Scientist: What surface does this antibody Fv cover on its target, the DUF4911 domain-containing protein from Eubacteriales?

Colleague: Parts of two helical stretches and a loop running into a strand, a mix of greasy and charged side chains. Every structure and binding outcome here comes from computation, with no experiment behind it.

Scientist: The target sequence is: METGDKLMNFSEPQGVQLSDLDLIIKARIDRSQIQLLCKLVEGLGHLGVVTTTNKALGEVMIQTTRHCWPELEGVVKEMPLEIEFV

The starting design is: VH: EVQLVESGGGLVQPGGSLRLSCAASGFTSSTYSMHWVRQAPGKGLEWVAATWNIIDLTTYADSVKGRFTISADTSKNTAYLQMNSLRAEDTAVYYCARSDGTKSSGMQYWGQGTLVTVSS VL: DIQMTQSPSSLSASVGDRVTITCRASQSINDRLAWYQQKPGKAPKLLIYSASNLQSGVPSRFSGSRSGTDFTLTISSLQPEDFATYYCQQGYKPYTFGQGTKVEIK

This is the structural model for those sequences.
């Protein structure tokens, strides 16, 4: 029994390398908090990558996997971030 | 076997200082938040302060800003609340509380509380 | 600061009654709301997180719902152990609690 396709779309399916991140989550966050979000995701190390798509509007893109997103979403929702997922 | 135990409460005069401790045990998550919540006798809950460890952030209720400081010693699994310039309205049972670092936006774990009385 | 206005402040009910408690946020908080139960002399107990998710070990007679900035805790059939004070708490900004609702025996 495989415990599922953990974070390992990268170990097993080697689909597109950057697009091994098979889920894109769009979000809007208070622009003053973009750096906190980046610090959070960097501190987790492996759950996703944050890209700012419109700094003035607080628009960001979180590239992750379907396997990682439930954990990443949970951690983000624990933080005092004014963030909305689109 | 998850446990939070507060200590350091007591009687103190207005203008005095007190440090509360919250010892944590049985936790396995490395991502968490630690909160102090107080309840004056016969009154509701009031959130006081928190630290979010992974983003190294501390936040305070306006009623305590500049007087209280939250901190932690991860080697001892202990959080602290340093309370300075205490006032009668700070009299309360002080709880520490912790999220488990998952998809909860609430505080899953609570200590038993420690009483702080500020009185002449 | 986000204010959480909870109502009613108290209510009397009988075992078996359906009880509804509401909490209104002063601004959008998305689904970042928790409900707690507190009995005298005890620490609060988490019942509902993220507006509608039942915390592990909490009986299914408890449920939460959201309509915009209005949040509701429902106890479908009140039991003797449910007589307590209930609090909502927003988790969108540094946290704030509602004023509490005391549920008493009629």
């Amino acid at each position: 029994m495989e415990t599922g396709d953990k974070l390992m779309n990268f170990s097993e399916p080697q689909g597109v390398q950057l697009s091994d991140l098979d889920l894109i989550i769009k979000a809007r966050i208070d622009r003053s908090q973009i750096q906190l979000l980046c610090k959070l995701v960097e501190g987790l190390g492996h759950l996703g990558v944050v890209t700012t798509t419109n700094k003035a509007l607080g628009e960001v893109m979180i590239q992750t996997t379907r396997h990682c997103w439930p954990e990443l979403e949970g951690v983000v929702k624990e933080m005092p971030l004014e963030i909305e997922f689109v | 076997e998850v446990q939070l135990v507060e200590s350091g409460g007591g009687l103190v005069q207005p203008g005095g200082s007190l440090r509360l401790s919250c010892a944590a045990s049985g936790f396995t998550s490395s991502t968490y938040s630690m909160h102090w919540v107080r309840q004056a006798p016969g009154k509701g809950l009031e959130w006081v302060a928190a630290t979010w460890n992974i983003i190294d952030l501390t936040t305070y209720a306006d009623s305590v800003k500049g007087r209280f400081t939250i901190s932690a010693d991860t080697s001892k699994n202990t959080a602290y609340l340093q309370m300075n310039s205490l006032r009668a309205e700070d009299t309360a049972v002080y709880y520490c509380a912790r999220s488990d670092g998952t998809k909860s936006s609430g505080m899953q774990y609570w200590g038993q509380g420690t009483l702080v009385t500020v009185s002449s | 600061d986000i204010q959480m206005t909870q109502s009613p402040s108290s209510l009397s009910a009988s075992v078996g009654d359906r009880v509804t408690i509401t909490c209104r946020a002063s601004q959008s908080i998305n689904d970042r709301l928790a409900w707690y139960q507190q009995k005298p002399g005890k620490a609060p107990k988490l019942l509902i997180y993220s507006a509608s998710n039942l915390q592990s070990g909490v009986p299914s007679r408890f449920s939460g719902s959201r309509s915009g900035t209005d949040f509701t805790l429902t106890i479908s059939s009140l039991q003797p152990e449910d007589f307590a004070t209930y609090y909502c708490q927003q988790g969108y900004k540094p946290y704030t609690f509602g004023q509490g609702t005391k549920v008493e025996i009629k």

Numbering runs sequentially along each chain, with antibody residues marked heavy or light. Each mutant is built on and compared with the incumbent, the best design so far. Would heavy Gly101Ala be preferred over the starting design?

Colleague: No, they are predicted to bind about equally. Heavy Gly101, in CDR-H3, grazes target Val75 and Glu78, and alanine adds only a brush with Met79. Heavy Ser99 loses its hydrogen bond to target Glu78. The methyl seems tolerated, but the starting design stays.

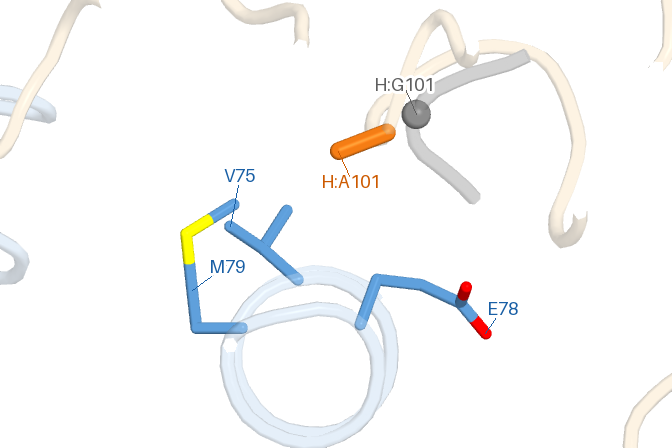
Heavy Gly101Ala near target Val75, Glu78 and Met79, with the old side chain gray, the new one orange and target residues blue. Dashes in these pictures mark polar contacts in a single prediction; the description keeps to bonds found in a majority of the models.

Scientist: Should heavy Trp52Asp/Ser99Asp bind worse than the incumbent?

Colleague: Yes, worse by prediction, with no reliable pose. Heavy Trp52, in CDR-H2, lies against target Met79 and Pro80 and hydrogen-bonds to the Glu78 backbone, while heavy Ser99 bonds to Glu78 too. Losing the ring or bringing acids near that glutamate could each be costly.

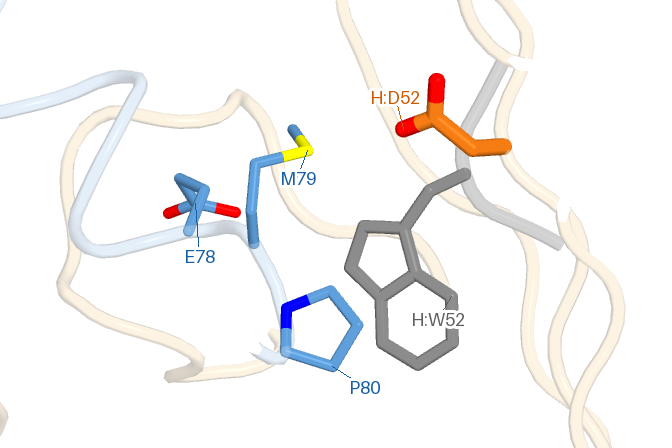
Heavy Trp52Asp, laid onto the earlier pose, with target Glu78, Met79 and Pro80.

Scientist: Would heavy Ile54His count as affinity maturation?

Colleague: No, computed affinity erodes. This CDR-H2 isoleucine nestles against target Leu40, Gly43, Leu44 and Met79. The mutant cannot be placed confidently, but a polar ring plausibly suits that greasy patch poorly.

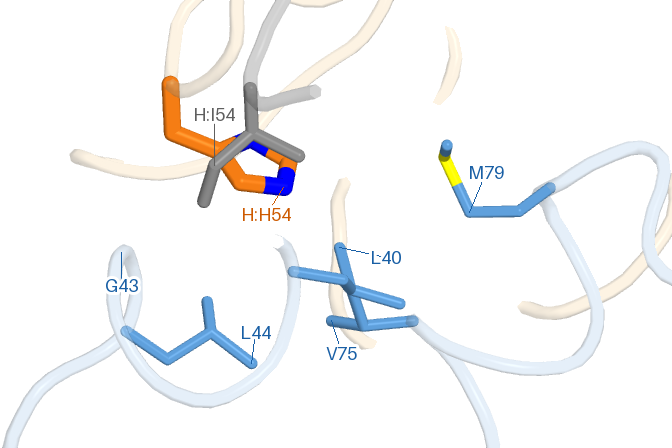
Heavy Ile54His with target Leu40, Gly43, Leu44 and Met79.

Scientist: Would heavy Thr102Leu make binding worse or better?

Colleague: Neither, in the prediction, so the incumbent stays. This CDR-H3 threonine only skims target Gly74, Val75 and Glu78, so it may have little to lose. Where the leucine sits is uncertain.

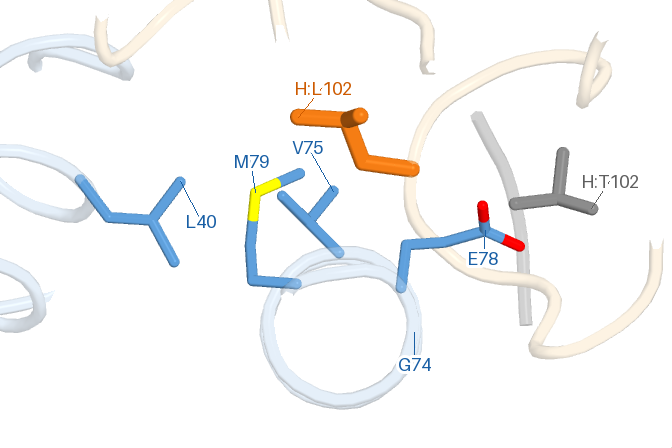
Heavy Thr102Leu, laid onto the earlier pose, near target Gly74, Val75 and Glu78.

Scientist: Does light Arg32Ser help or hurt?

Colleague: It is predicted to hurt. The CDR-L1 arginine rests on target Lys77 and hydrogen-bonds to the backbone of Lys77, Met79 and Leu81. No dependable pose emerges for serine, which is probably too short to span those backbone oxygens.

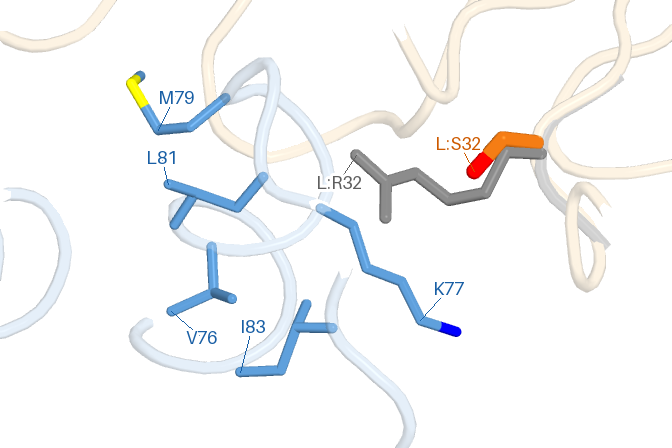
Light Arg32Ser, laid onto the earlier pose, with target Lys77, Met79 and Leu81.

Scientist: Does light Lys93Asn reduce the hold on the target?

Colleague: Yes, the modelled hold weakens. This CDR-L3 lysine lies along target Glu82 and forms a salt bridge with it. The mutant's placement is unresolved, but asparagine lacks both the reach and the charge, which may explain the loss.

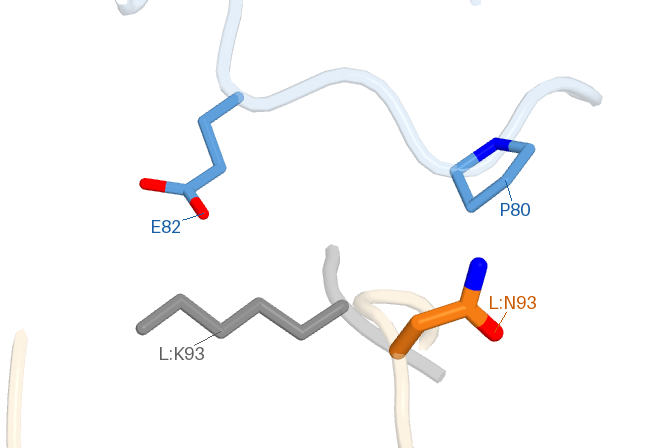
Light Lys93Asn, laid onto the earlier pose, with target Pro80 and Glu82.

Scientist: Would heavy Trp52Leu/Ile55Val be preferred over the incumbent?

Colleague: No, the incumbent is expected to bind better. Heavy Ile55 touches target Leu40 and Met79, and its backbone bonds to Lys39. Both mutations shrink side chains covering target Met79, possibly loosening the packing, but the pose is uncertain and neither can be singled out.

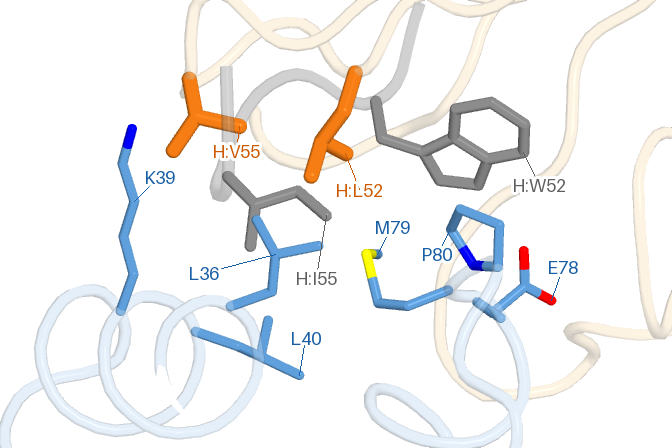
Heavy Trp52Leu/Ile55Val, laid onto the earlier pose, with target Lys39, Leu40, Met79 and Pro80.

Scientist: In deciding what to keep, should we expect heavy Trp52Tyr to bind worse?

Colleague: No, it is predicted to bind far better and becomes the incumbent. Tyrosine still covers target Met79 and Pro80, though tryptophan's bond to the Glu78 backbone goes. The pose shifts: heavy Tyr32 now meets target Leu44 and Val75, the heavy Ser33 backbone bonds to target Glu78, and heavy Ile54 leaves target Met79. The smaller ring may let CDR-H1 settle against the target.

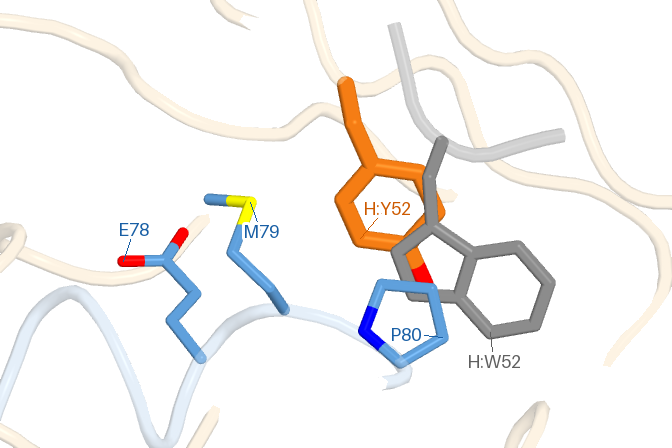
Heavy Trp52Tyr with target Glu78, Met79 and Pro80.

Scientist: Is heavy Thr28Ser/Ser33Val an affinity-maturing change?

Colleague: No, predicted affinity falls sharply, and no trustworthy pose remains. In CDR-H1, heavy Thr28 hardly reaches target Lys6, whereas heavy Ser33 presses against target Glu78 and bonds to it through backbone and side chain. Losing that hydroxyl is the likelier cause, though the pair leaves it unproven.

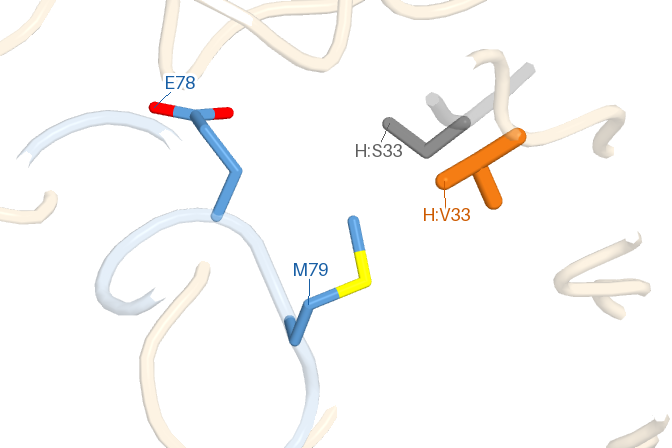
Heavy Ser33Val with target Glu78 and Met79.

Scientist: Would heavy Ser29Gly/Gly101Arg make things worse or better?

Colleague: Far worse, as modelled, with no settled pose. Heavy Ser29 only grazes target Lys6, while heavy Gly101 sits beside target Glu71, Gly74, Val75 and Glu78. Arginine might crowd that helix despite the attractive acids, or the new glycine might loosen CDR-H1.

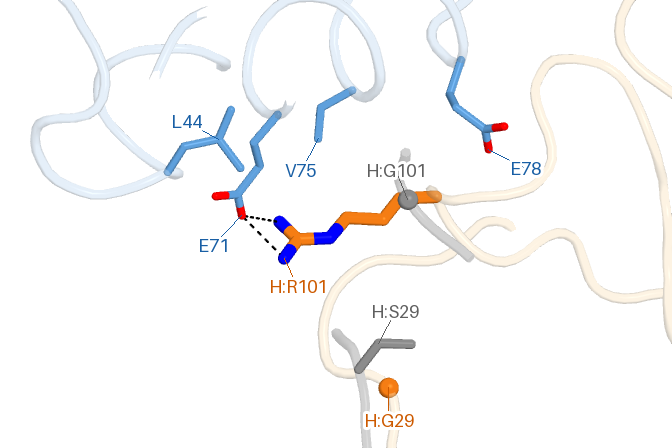
Heavy Ser29Gly/Gly101Arg with target Leu44, Glu71, Val75 and Glu78.

Scientist: Would heavy Leu57Phe/Gly101Ile help or hurt?

Colleague: It is predicted to hurt badly, leaving the placement unclear. Heavy Leu57, in CDR-H2, leans on target Pro80. With alanine tolerated earlier, heavy position 101 may have room only for small residues, but both bulky replacements come with a second mutation.

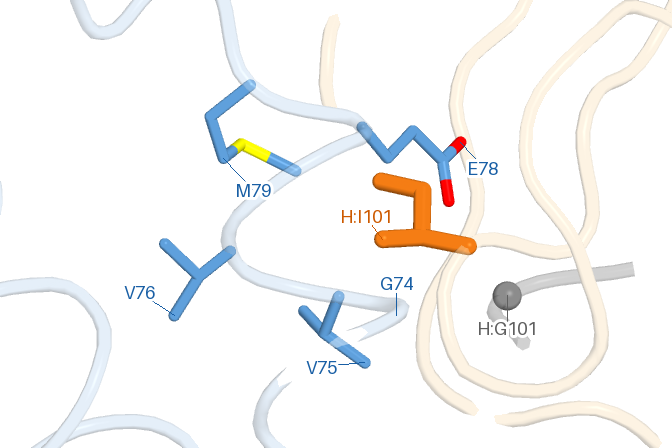
Heavy Gly101Ile, laid onto the earlier pose, with target Gly74, Val75 and Glu78.

Scientist: Does heavy Ile55Val alone reduce the hold?

Colleague: Yes, the computed hold drops greatly. Isoleucine fits against target Lys39, Leu40 and Met79, with its backbone bonded to Lys39. Valine yields no convincing pose. It is just one carbon smaller, which suggests this spot needs filling completely.

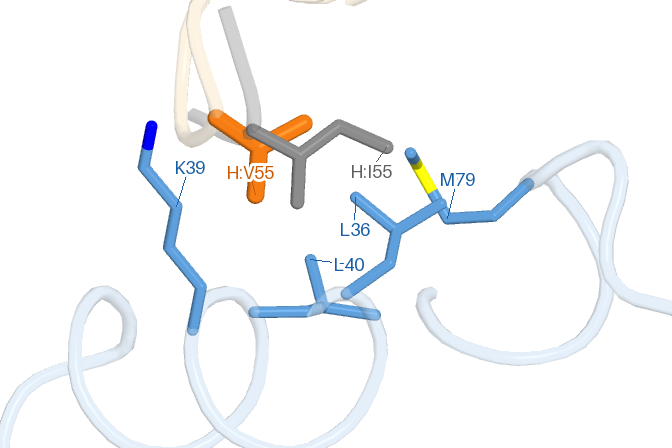
Heavy Ile55Val with target Leu36, Lys39, Leu40 and Met79.

Scientist: Would heavy Thr102Pro be preferred over the incumbent?

Colleague: No, it is predicted to bind far worse, and its pose is undetermined. The threonine has no steady target contact now, so contacts don't explain this. Since leucine made little difference earlier, proline's rigid backbone may distort CDR-H3.

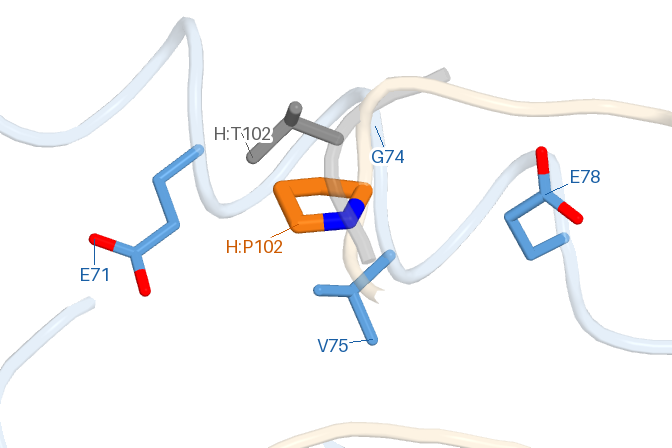
Heavy Thr102Pro near target Glu71, Gly74, Val75 and Glu78.

Scientist: Should light Asn30Thr bind worse than the incumbent?

Colleague: No, it is predicted to bind better and takes over as incumbent. This CDR-L1 position trades a hydrogen bond to the target Ile83 backbone for packing against Glu84. Elsewhere, heavy Asp56 gains a salt bridge to target Lys39 as heavy Ile55 loses its backbone bond there. The benefit could be local, or come from that distant adjustment.

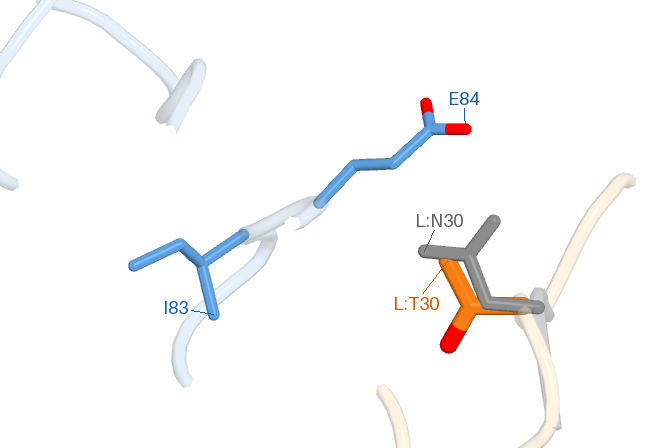
Light Asn30Thr with target Ile83 and Glu84.

Scientist: Would heavy Ile54Phe mature affinity?

Colleague: No, modelled affinity erodes severely. Isoleucine covers target Leu40, Gly43 and Leu44, while phenylalanine keeps Leu40 but turns toward Val75, Glu78 and Met79. Heavy Tyr32 loses target Leu44 and Val75, and heavy Tyr52 swaps target Pro80 for Glu78. Together with histidine, this suggests that a ring here disturbs its neighbours, however greasy it is.

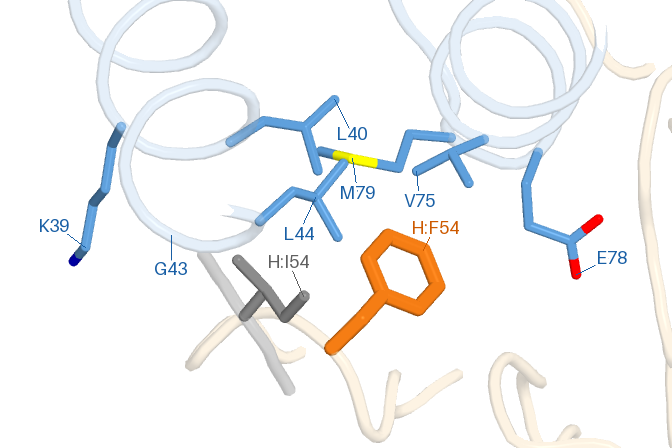
Heavy Ile54Phe with target Leu40, Gly43, Leu44, Val75, Glu78 and Met79.

Scientist: Would heavy Tyr52Phe/light Pro94Thr make binding worse or better?

Colleague: Much worse, by prediction. Phenylalanine keeps the packing on target Met79 and Pro80, but threonine, in CDR-L3, loses proline's contact with target Pro80. Heavy Tyr32 comes off target Leu44 and Val75, and heavy Ser33 stops packing against target Glu78, although heavy Ile55 regains its backbone bond to target Lys39. Either the missing hydroxyl or the missing proline could be responsible.

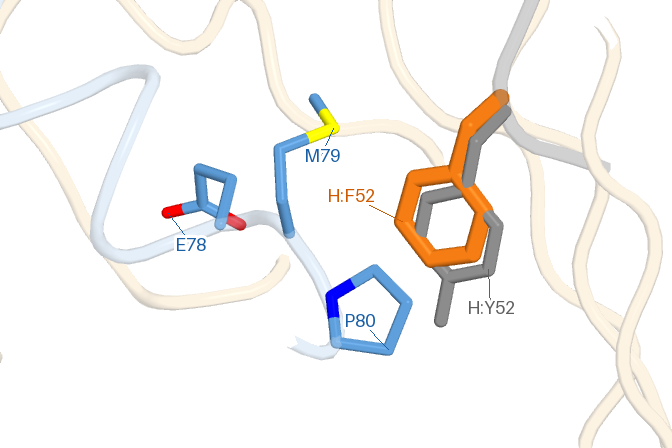
Heavy Tyr52Phe with target Glu78, Met79 and Pro80.

Scientist: Does heavy Tyr52Pro/light Tyr95Phe help or hurt?

Colleague: It is expected to hurt greatly, and no firm pose appears. Light Tyr95 merely brushes target Glu78. Proline removes the heavy Tyr52 ring from target Met79 and Pro80 and may bend CDR-H2, making it the stronger suspect.

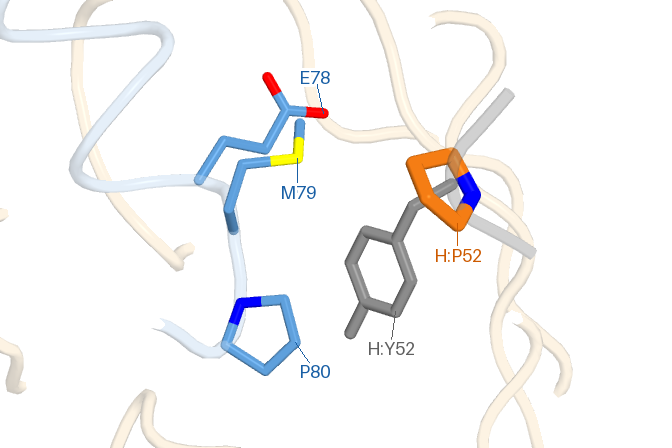
Heavy Tyr52Pro, laid onto the earlier pose, with target Glu78, Met79 and Pro80.

Scientist: Does heavy Asp56Glu/Ser99Gly reduce the hold?

Colleague: No, the predicted hold becomes firmer, making this the incumbent. The longer glutamate keeps the salt bridge to target Lys39 and also packs against it. Glycine gives up serine's bond to target Glu78, but the heavy Gly101 backbone now bonds to Glu78 and to the target Val75 backbone. Heavy Leu57 and light Pro94 lose contact with target Pro80. Glycine may let CDR-H3 settle closer, though the credit cannot be divided.

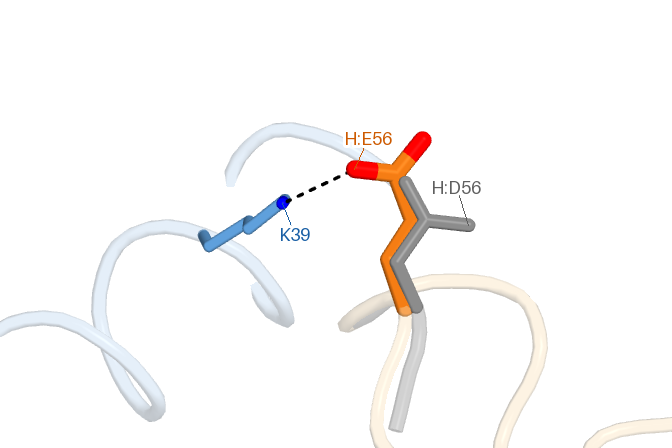
Heavy Asp56Glu with target Lys39.

Scientist: Which design is best overall?

Colleague: That one, carrying heavy Trp52Tyr/Asp56Glu/Ser99Gly and light Asn30Thr. It is predicted to bind far better than the start, with a confidently modelled interface. Its sequence is: VH: EVQLVESGGGLVQPGGSLRLSCAASGFTSSTYSMHWVRQAPGKGLEWVAATYNIIELTTYADSVKGRFTISADTSKNTAYLQMNSLRAEDTAVYYCARGDGTKSSGMQYWGQGTLVTVSS VL: DIQMTQSPSSLSASVGDRVTITCRASQSITDRLAWYQQKPGKAPKLLIYSASNLQSGVPSRFSGSRSGTDFTLTISSLQPEDFATYYCQQGYKPYTFGQGTKVEIK

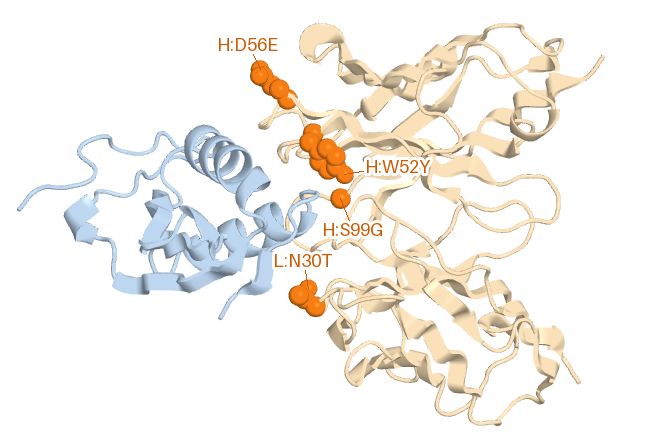
The final complex, with the target pale blue, the binder pale orange and side chains that differ from the start as orange spheres.

Scientist: So what does this target want from a binder?

Colleague: The predictions favor closely fitted hydrophobic packing in the middle: tyrosine at heavy 52 over target Met79 and Pro80, isoleucines at heavy 54 and 55 on the helix around target Leu40, and heavy Tyr32 on target Leu44 and Val75. Target Glu78 takes hydrogen bonds from small residues, heavy Ser33 and the heavy Gly101 backbone, with glycine at heavy 99 nearby.

Around that, they favor long polar side chains: light Arg32 reaching the target loop's backbone, light Lys93 alongside target Glu82, and an acid at heavy 56 for target Lys39. Light Asp31 pairs with target Lys77, and threonine suits light 30 beside target Glu84.

They argue against rings at heavy 54, valine at heavy 55, proline at heavy 102, and shortening light Arg32 or Lys93. On the weaker evidence of paired mutations, also avoid nonaromatic residues at heavy 52, bulk at heavy 101 and removing the hydroxyl of heavy Ser33.